Designing a minibinder against citrate lyase subunit gamma

This site on citrate lyase subunit gamma, from Acidaminococcaceae, poses a problem of mixed chemistry. Aromatic and small nonpolar side chains lie among charged ones, so a binder has to cover a greasy patch while satisfying the polar groups around it. Structures and binding changes alike are computed rather than measured, with each change reflecting how a structure prediction model rates that variant's interface.

Target sequence, possibly one domain of the protein: MEFTDKMVTAGSNAKHDLLLRLELGGTTREIEVHSKVEKKFGDAIRADVNQVLDEYQIQGAKVEVEDLGAWDFAILARTETAVKRALKKEEAAK

Starting binder, 75 residues: SMDPNEILTDAQIEAKLQNYIPLVDVIKRRGAKNQKHAAEIIAGARNMLIVALRSRAKLSPKTRALAEELERLLQ

Predicted starting complex, target first:
Amino acid sequence: MEFTDKMVTAGSNAKHDLLLRLELGGTTREIEVHSKVEKKFGDAIRADVNQVLDEYQIQGAKVEVEDLGAWDFAILARTETAVKRALKKEEAAK
Amino acid sequence: SMDPNEILTDAQIEAKLQNYIPLVDVIKRRGAKNQKHAAEIIAGARNMLIVALRSRAKLSPKTRALAEELERLLQ
């Protein structure tokens, strides 16, 4: 997945965390999930990411997730942190 | 989990607080499906707060503000 200098990050490489890269923009959502623990959790991770994007009314974004066995609350927390960072970055660029 | 007797630098405390605050915030606002592991995060966050408050007078303004934010979330 290709990102520009607008990309933000959240999370860590610690066990049961995730590394998340996010860039706001466009009219569609593109969510890539790479799990080192179990590939079948990808749909649950996408659902949690989409839940946060919906709550912040994000129309389009590129999201890349490196899952290290993340708990549900970690996925939500890191996605929300990234969204907040991206929105702050957009505001600073005006 | 966090050892409450550990001595850390200001930068180490800041990094750990920045890690814990979003996790605690989500657990408190939304709950968690993994209640056992959420409880472990809350316990670790409480221990991190103890470490931070022991060093309060020596913390930078940014790190002190983060410690106060975590304290409010844990109330």

At the outset, the target's F73 is surrounded by binder L23, V26 and I27 from the first helix, A32 from the following loop, and H37, A38 and I41 from the second helix. Binder N34 and H37 rest against target W71, and the backbone of binder K33 hydrogen bonds to target D72. Binder R29 and R30 form salt bridges with target E80 and E55, respectively. Each design is made from the current lead and compared with it, and all swaps are in the binder.

A38F, in the second helix, is predicted to be severely damaging. The alanine sits against target F73, whereas the phenylalanine finds no steady contact, and binder K33 loses its hold on target D72. The ring probably lacks room and displaces the neighbouring loop.

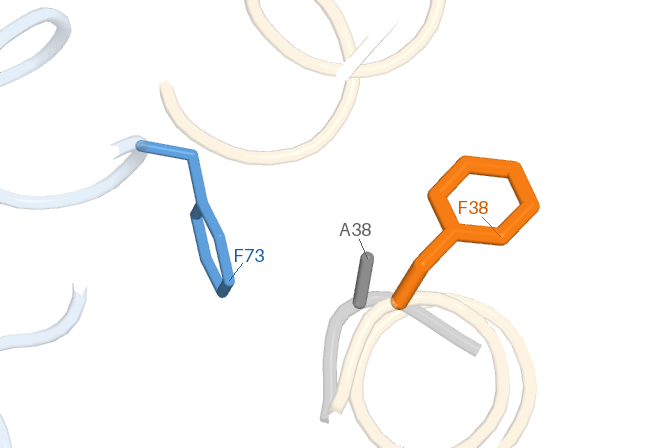
A38F beside target F73, with the old side chain in gray, the new one in orange and target residues in blue. Only one of the repeated predictions is pictured each time, with dashes for its possible hydrogen bonds; only those that persist from model to model count as bonds in the text.

For N19R, in the first helix, the prediction is heavily damaging. The backbone hydrogen bond to target R78 survives and the arginine gains a salt bridge with target D17, but it also brings a positive charge close to R78. That repulsion may outweigh the new pairing.

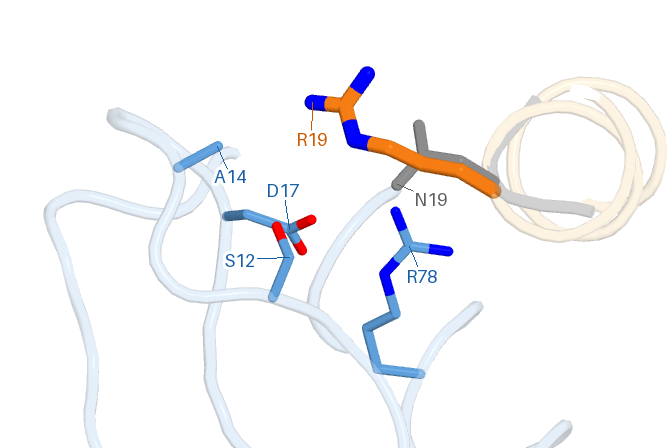
N19R with target S12, A14, D17 and R78.

T9D+N34Q is predicted to be advantageous and becomes the current lead. Loop position 9 has no steady target contact with either residue. At 34, the longer glutamine keeps the asparagine's contact with target W71, and also lies against target D72 and hydrogen bonds to its backbone. Extra reach is a plausible explanation, although the swaps are not separated here.

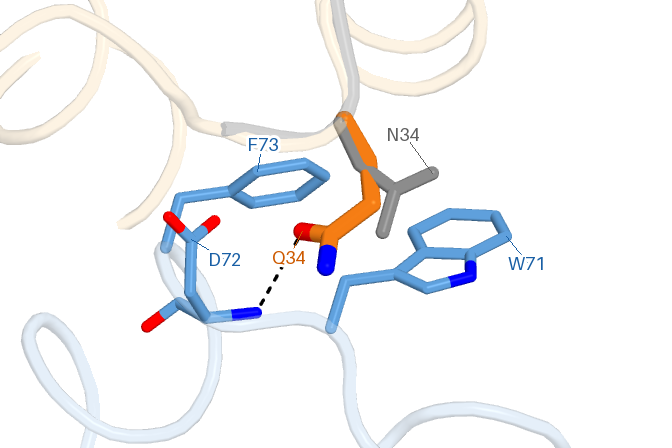
N34Q with target W71, D72 and F73.

The loop pair A32N+Q34R is predicted to be very damaging. Binder N32 still touches target F73, but R34 gives up the glutamine's contacts with target W71 and D72. Binder K33 also leaves D72 and A38 leaves F73, while R30 picks up target L76. The loop appears to have shifted, and either swap could be responsible.

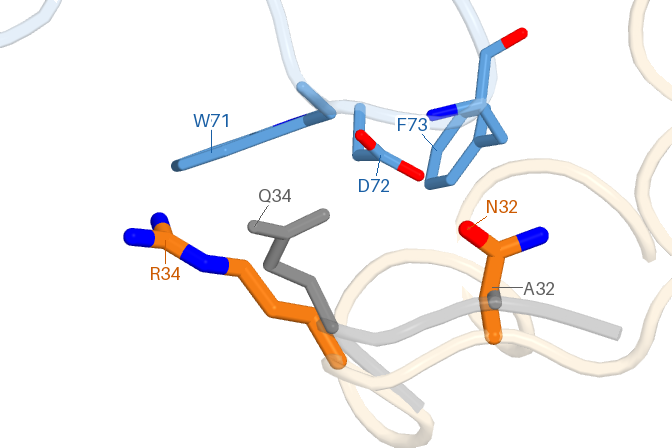
A32N+Q34R with target W71, D72 and F73.

L23V+K33H is predicted to be damaging. In the first helix, leucine spans target F73, A74 and R78, while the shorter valine meets F73 and A77. In the loop, histidine retains neither the lysine's packing nor its backbone bond with target D72. Both losses could contribute.

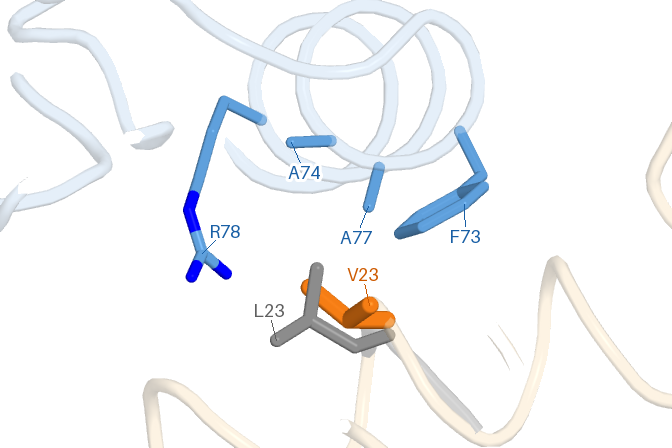
L23V with target F73, A74, A77 and R78.

With M2I+Q34N, the predicted effect is damaging. Position 2, near the binder's N-terminus, makes no steady contact before or after. The restored asparagine hydrogen bonds to target D72 but lacks the glutamine's packing on it and on target W71. This hints that length at 34 helps in this lead, though M2I clouds the comparison.

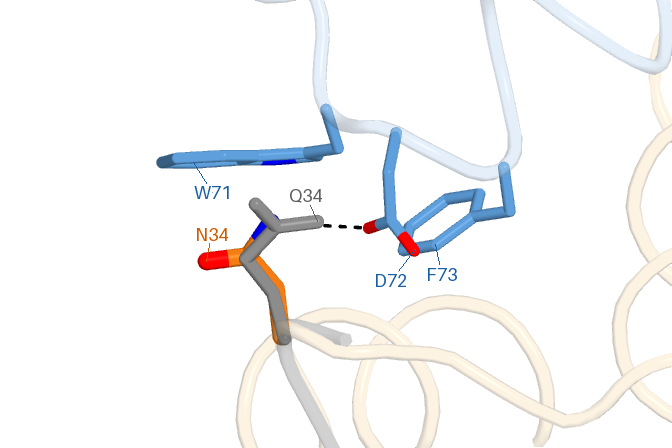
Q34N with target W71, D72 and F73.

Q34K is predicted to be tolerated, with essentially no change, so glutamine stays. Lysine still lies along target W71 and hydrogen bonds to target D72 through its own backbone, replacing the glutamine's contacts there. Positive charge at 34 is therefore unlikely, by itself, to explain the result with arginine.

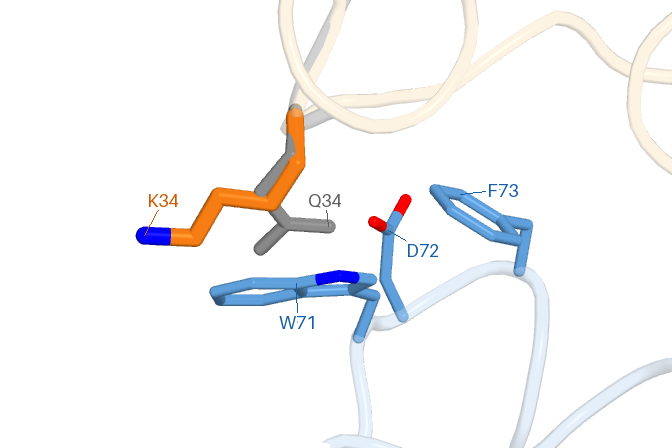
Q34K with target W71, D72 and F73.

H37I, in the second helix, is predicted to be strongly damaging. Isoleucine touches target W71 and F73 just as histidine does, but binder K33 and Q34 lose their hydrogen bonds to target D72, and A38 comes away from F73. A branched, nonpolar side chain may fit here only by unsettling its neighbours.

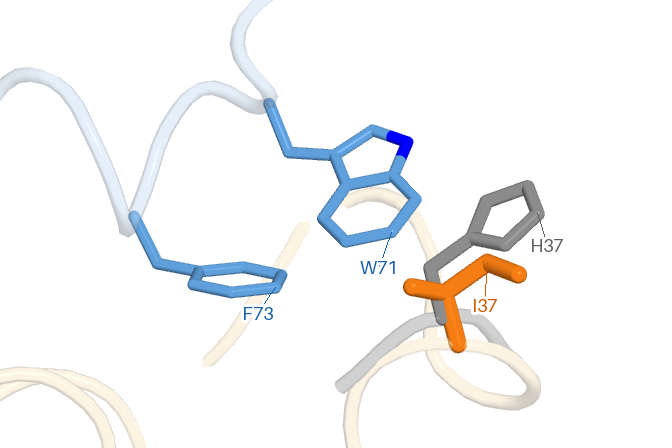
H37I with target W71 and F73.

A38G+I41L comes out as tolerated, predicted to be level with the current lead, and is not kept. Glycine only grazes target F73, where alanine rested against it, and leucine takes over the isoleucine's contact with that ring. In this pairing, the second helix seems able to spare the methyl group at 38.

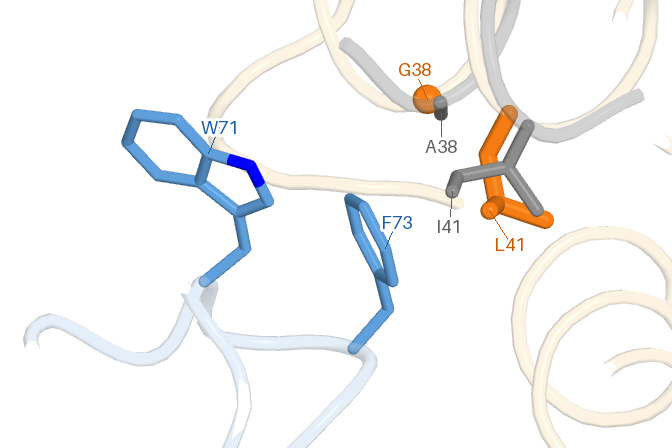
A38G+I41L with target W71 and F73.

The prediction for I41A+A43S, both in the second helix, is advantageous, and the pair is carried forward. Alanine at 41 still reaches target F73, position 43 remains without a steady contact, and binder N19 now packs against target R78. Less bulk at 41 may let the binder settle differently, but neither swap can be credited alone.

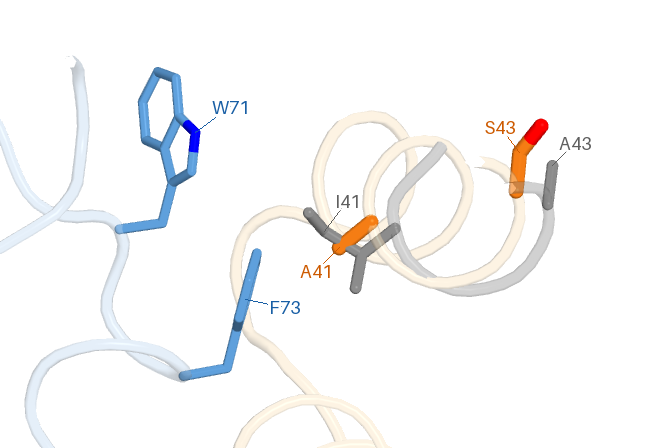
I41A+A43S with target W71 and F73.

L23F+Q34E is predicted to be damaging. Phenylalanine adds target A77 to the leucine's contacts, and glutamate preserves those of the glutamine. However, binder K33 loses its backbone bond to target D72, and H37 loses target F73. The larger ring may act as a wedge, or the new acid may sit poorly beside D72.

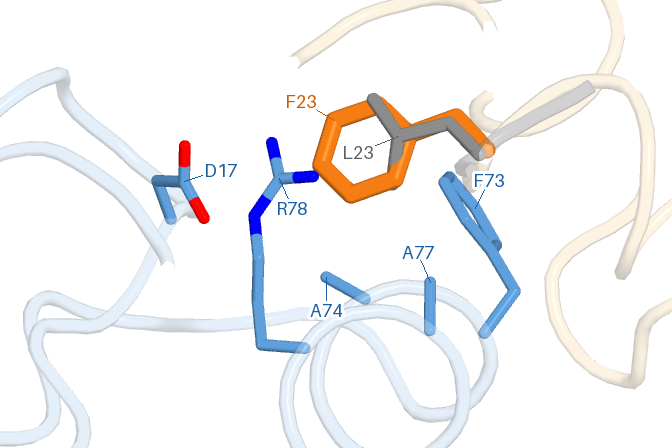
L23F with target D17, F73, A74, A77 and R78.

H37N is predicted to be advantageous and gives a new current lead. Asparagine keeps the histidine's packing on target W71 and F73 and adds a hydrogen bond to W71. Binder E40 and A41 now reach W71 too, while Q34 lets go of W71 and D72. A smaller polar residue seems to let the second helix close on the tryptophan, which apparently more than repays the loop's lost contacts.

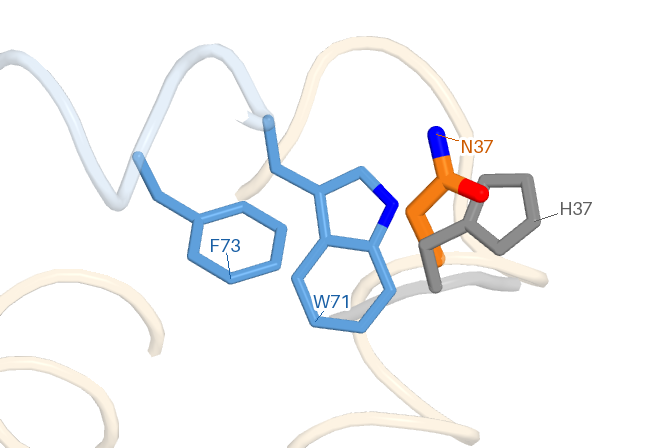
H37N with target W71 and F73.

In the first helix, L23I+I27V is predicted to be tolerated, making no real difference, and is set aside. Isoleucine covers target F73, A74 and R78 as leucine does, and valine keeps the contact of position 27 with F73. This face seems to accept modest changes of aliphatic shape.

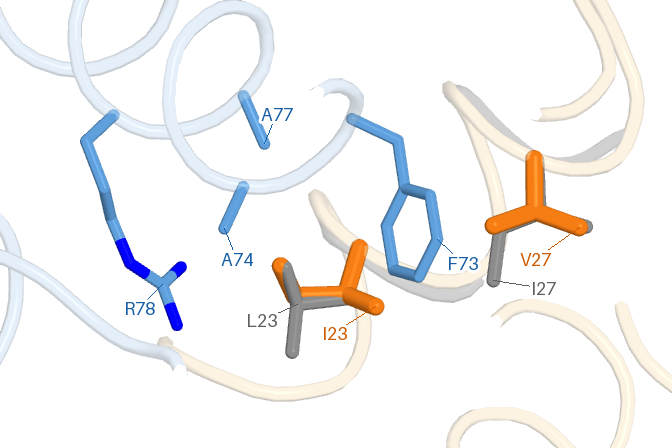
L23I+I27V with target F73, A74, A77 and R78.

N37D is predicted to be tolerated, with no clear gain or loss, and asparagine remains. Aspartate keeps the hydrogen bond to target W71 and the packing on W71 and F73, despite putting a like charge near target D72. Compact shape and a hydrogen bond acceptor probably matter more here than neutrality.

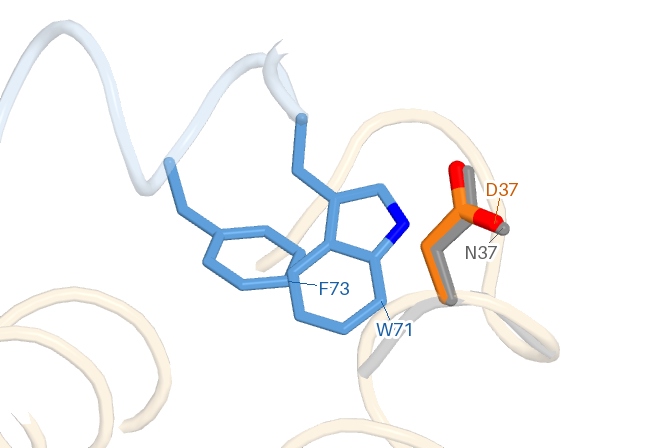
N37D with target W71 and F73.

For G31I, the predicted result is severely damaging. The loop glycine only brushes target F73, yet with isoleucine the binder has no reliable placement, so there are no new contacts to compare. Glycine can adopt backbone angles that other residues resist, and the turn out of the first helix may need them.

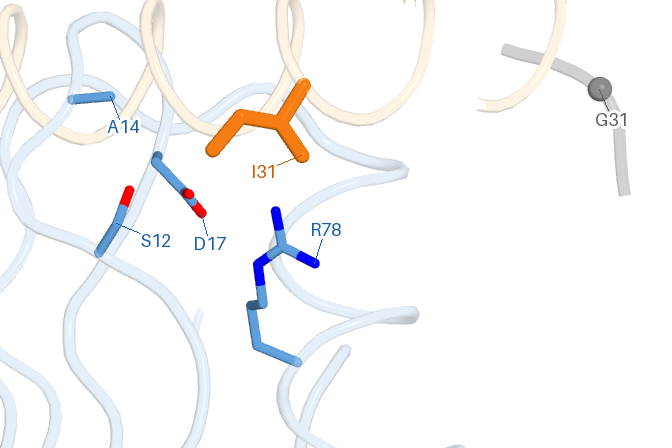
G31I laid onto the earlier design's pose, with target S12, A14, D17 and R78.

R29N+K33N is predicted to be highly damaging. Neither asparagine makes a steady contact, so the salt bridge from 29 to target E80 and the hold of 33 on target D72 both disappear. Binder R30 pairs with E80 instead, and L23 slips off target R78. The short, neutral side chains seem a poor match for this acidic rim, though their separate effects are unknown.

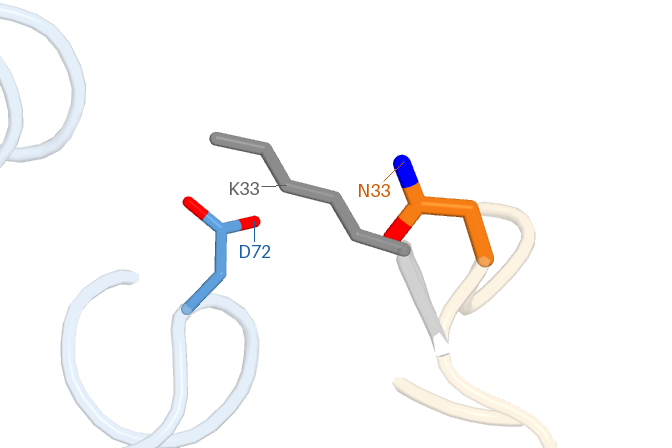
K33N with target D72.

I27P is predicted to be badly damaging. Isoleucine packs against target F73, whereas the proline variant yields no trustworthy arrangement of the complex. Since valine is accepted here alongside L23I, the likelier problem is the backbone: proline lacks the amide hydrogen needed to continue the helix.

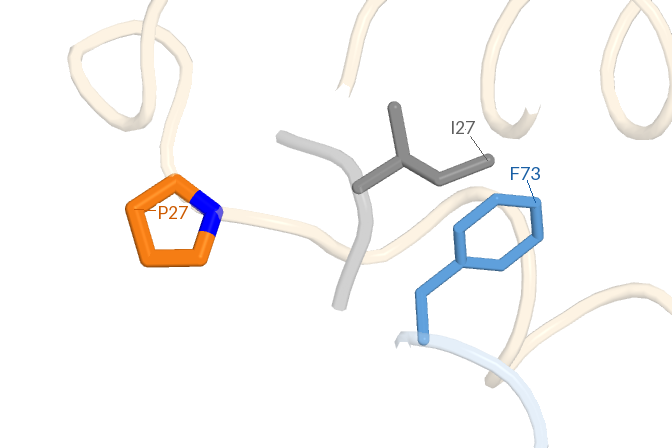
I27P laid onto the earlier design's pose, with target F73.

G31A+E40D is predicted to be deeply damaging. In the current lead, binder G31 skims target F73 and E40 lies against target W71, but the variant cannot be docked with confidence. Even alanine may strain the turn, consistent with G31I, although shortening the acid at 40 could also contribute.

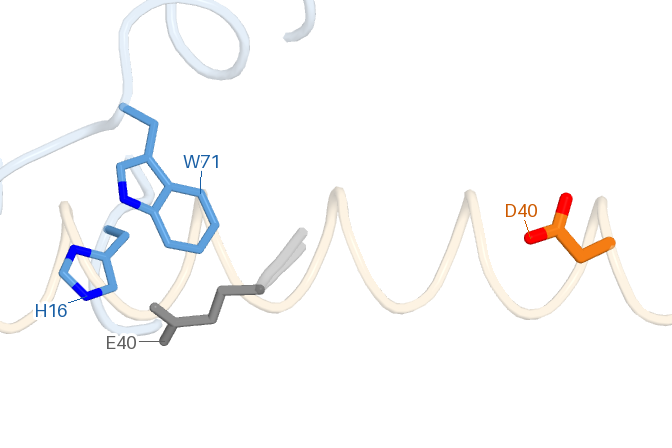
E40D laid onto the earlier design's pose, with target H16 and W71.

The best design overall carries T9D+N34Q+H37N+I41A+A43S. It is predicted to be strongly advantageous relative to the start, and its interface is modelled with confidence.

Final binder: SMDPNEILDDAQIEAKLQNYIPLVDVIKRRGAKQQKNAAEAISGARNMLIVALRSRAKLSPKTRALAEELERLLQ

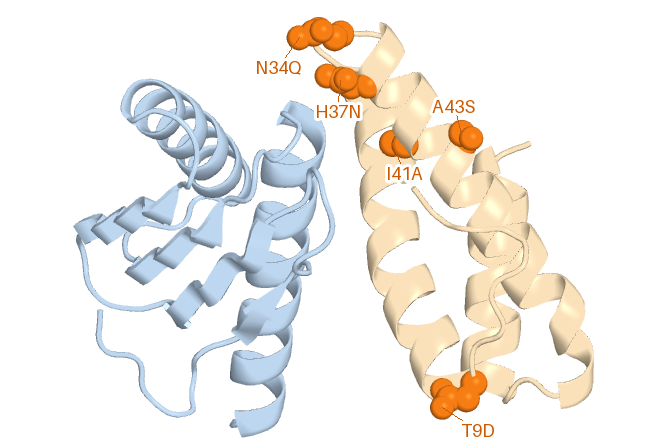
The final complex, with the target in pale blue, the binder in pale orange and side chains that differ from the start as orange spheres.

The predictions favor a binder that encloses target F73 with modest nonpolar side chains: medium aliphatic residues at binder 23, 26 and 27, alanine at 32, and small residues at 38 and 41, although the evidence at 41 comes from paired swaps. Against target W71, they favor a compact hydrogen bond acceptor at 37, asparagine or aspartate, with E40 and A41 packed alongside. Glutamine or lysine serves at 34 before H37N, but that position makes no steady contact in the final complex.

Around the rim, the favored designs keep binder N19 against target R78, binder R29 and R30 paired with target E80 and E55, and binder K33 on target D72. Every design seen to lose the K33 backbone bond is predicted to be damaging. The predictions argue against arginine at 19, proline at 27, a large ring at 38, isoleucine at 37 and replacing the glycine at 31.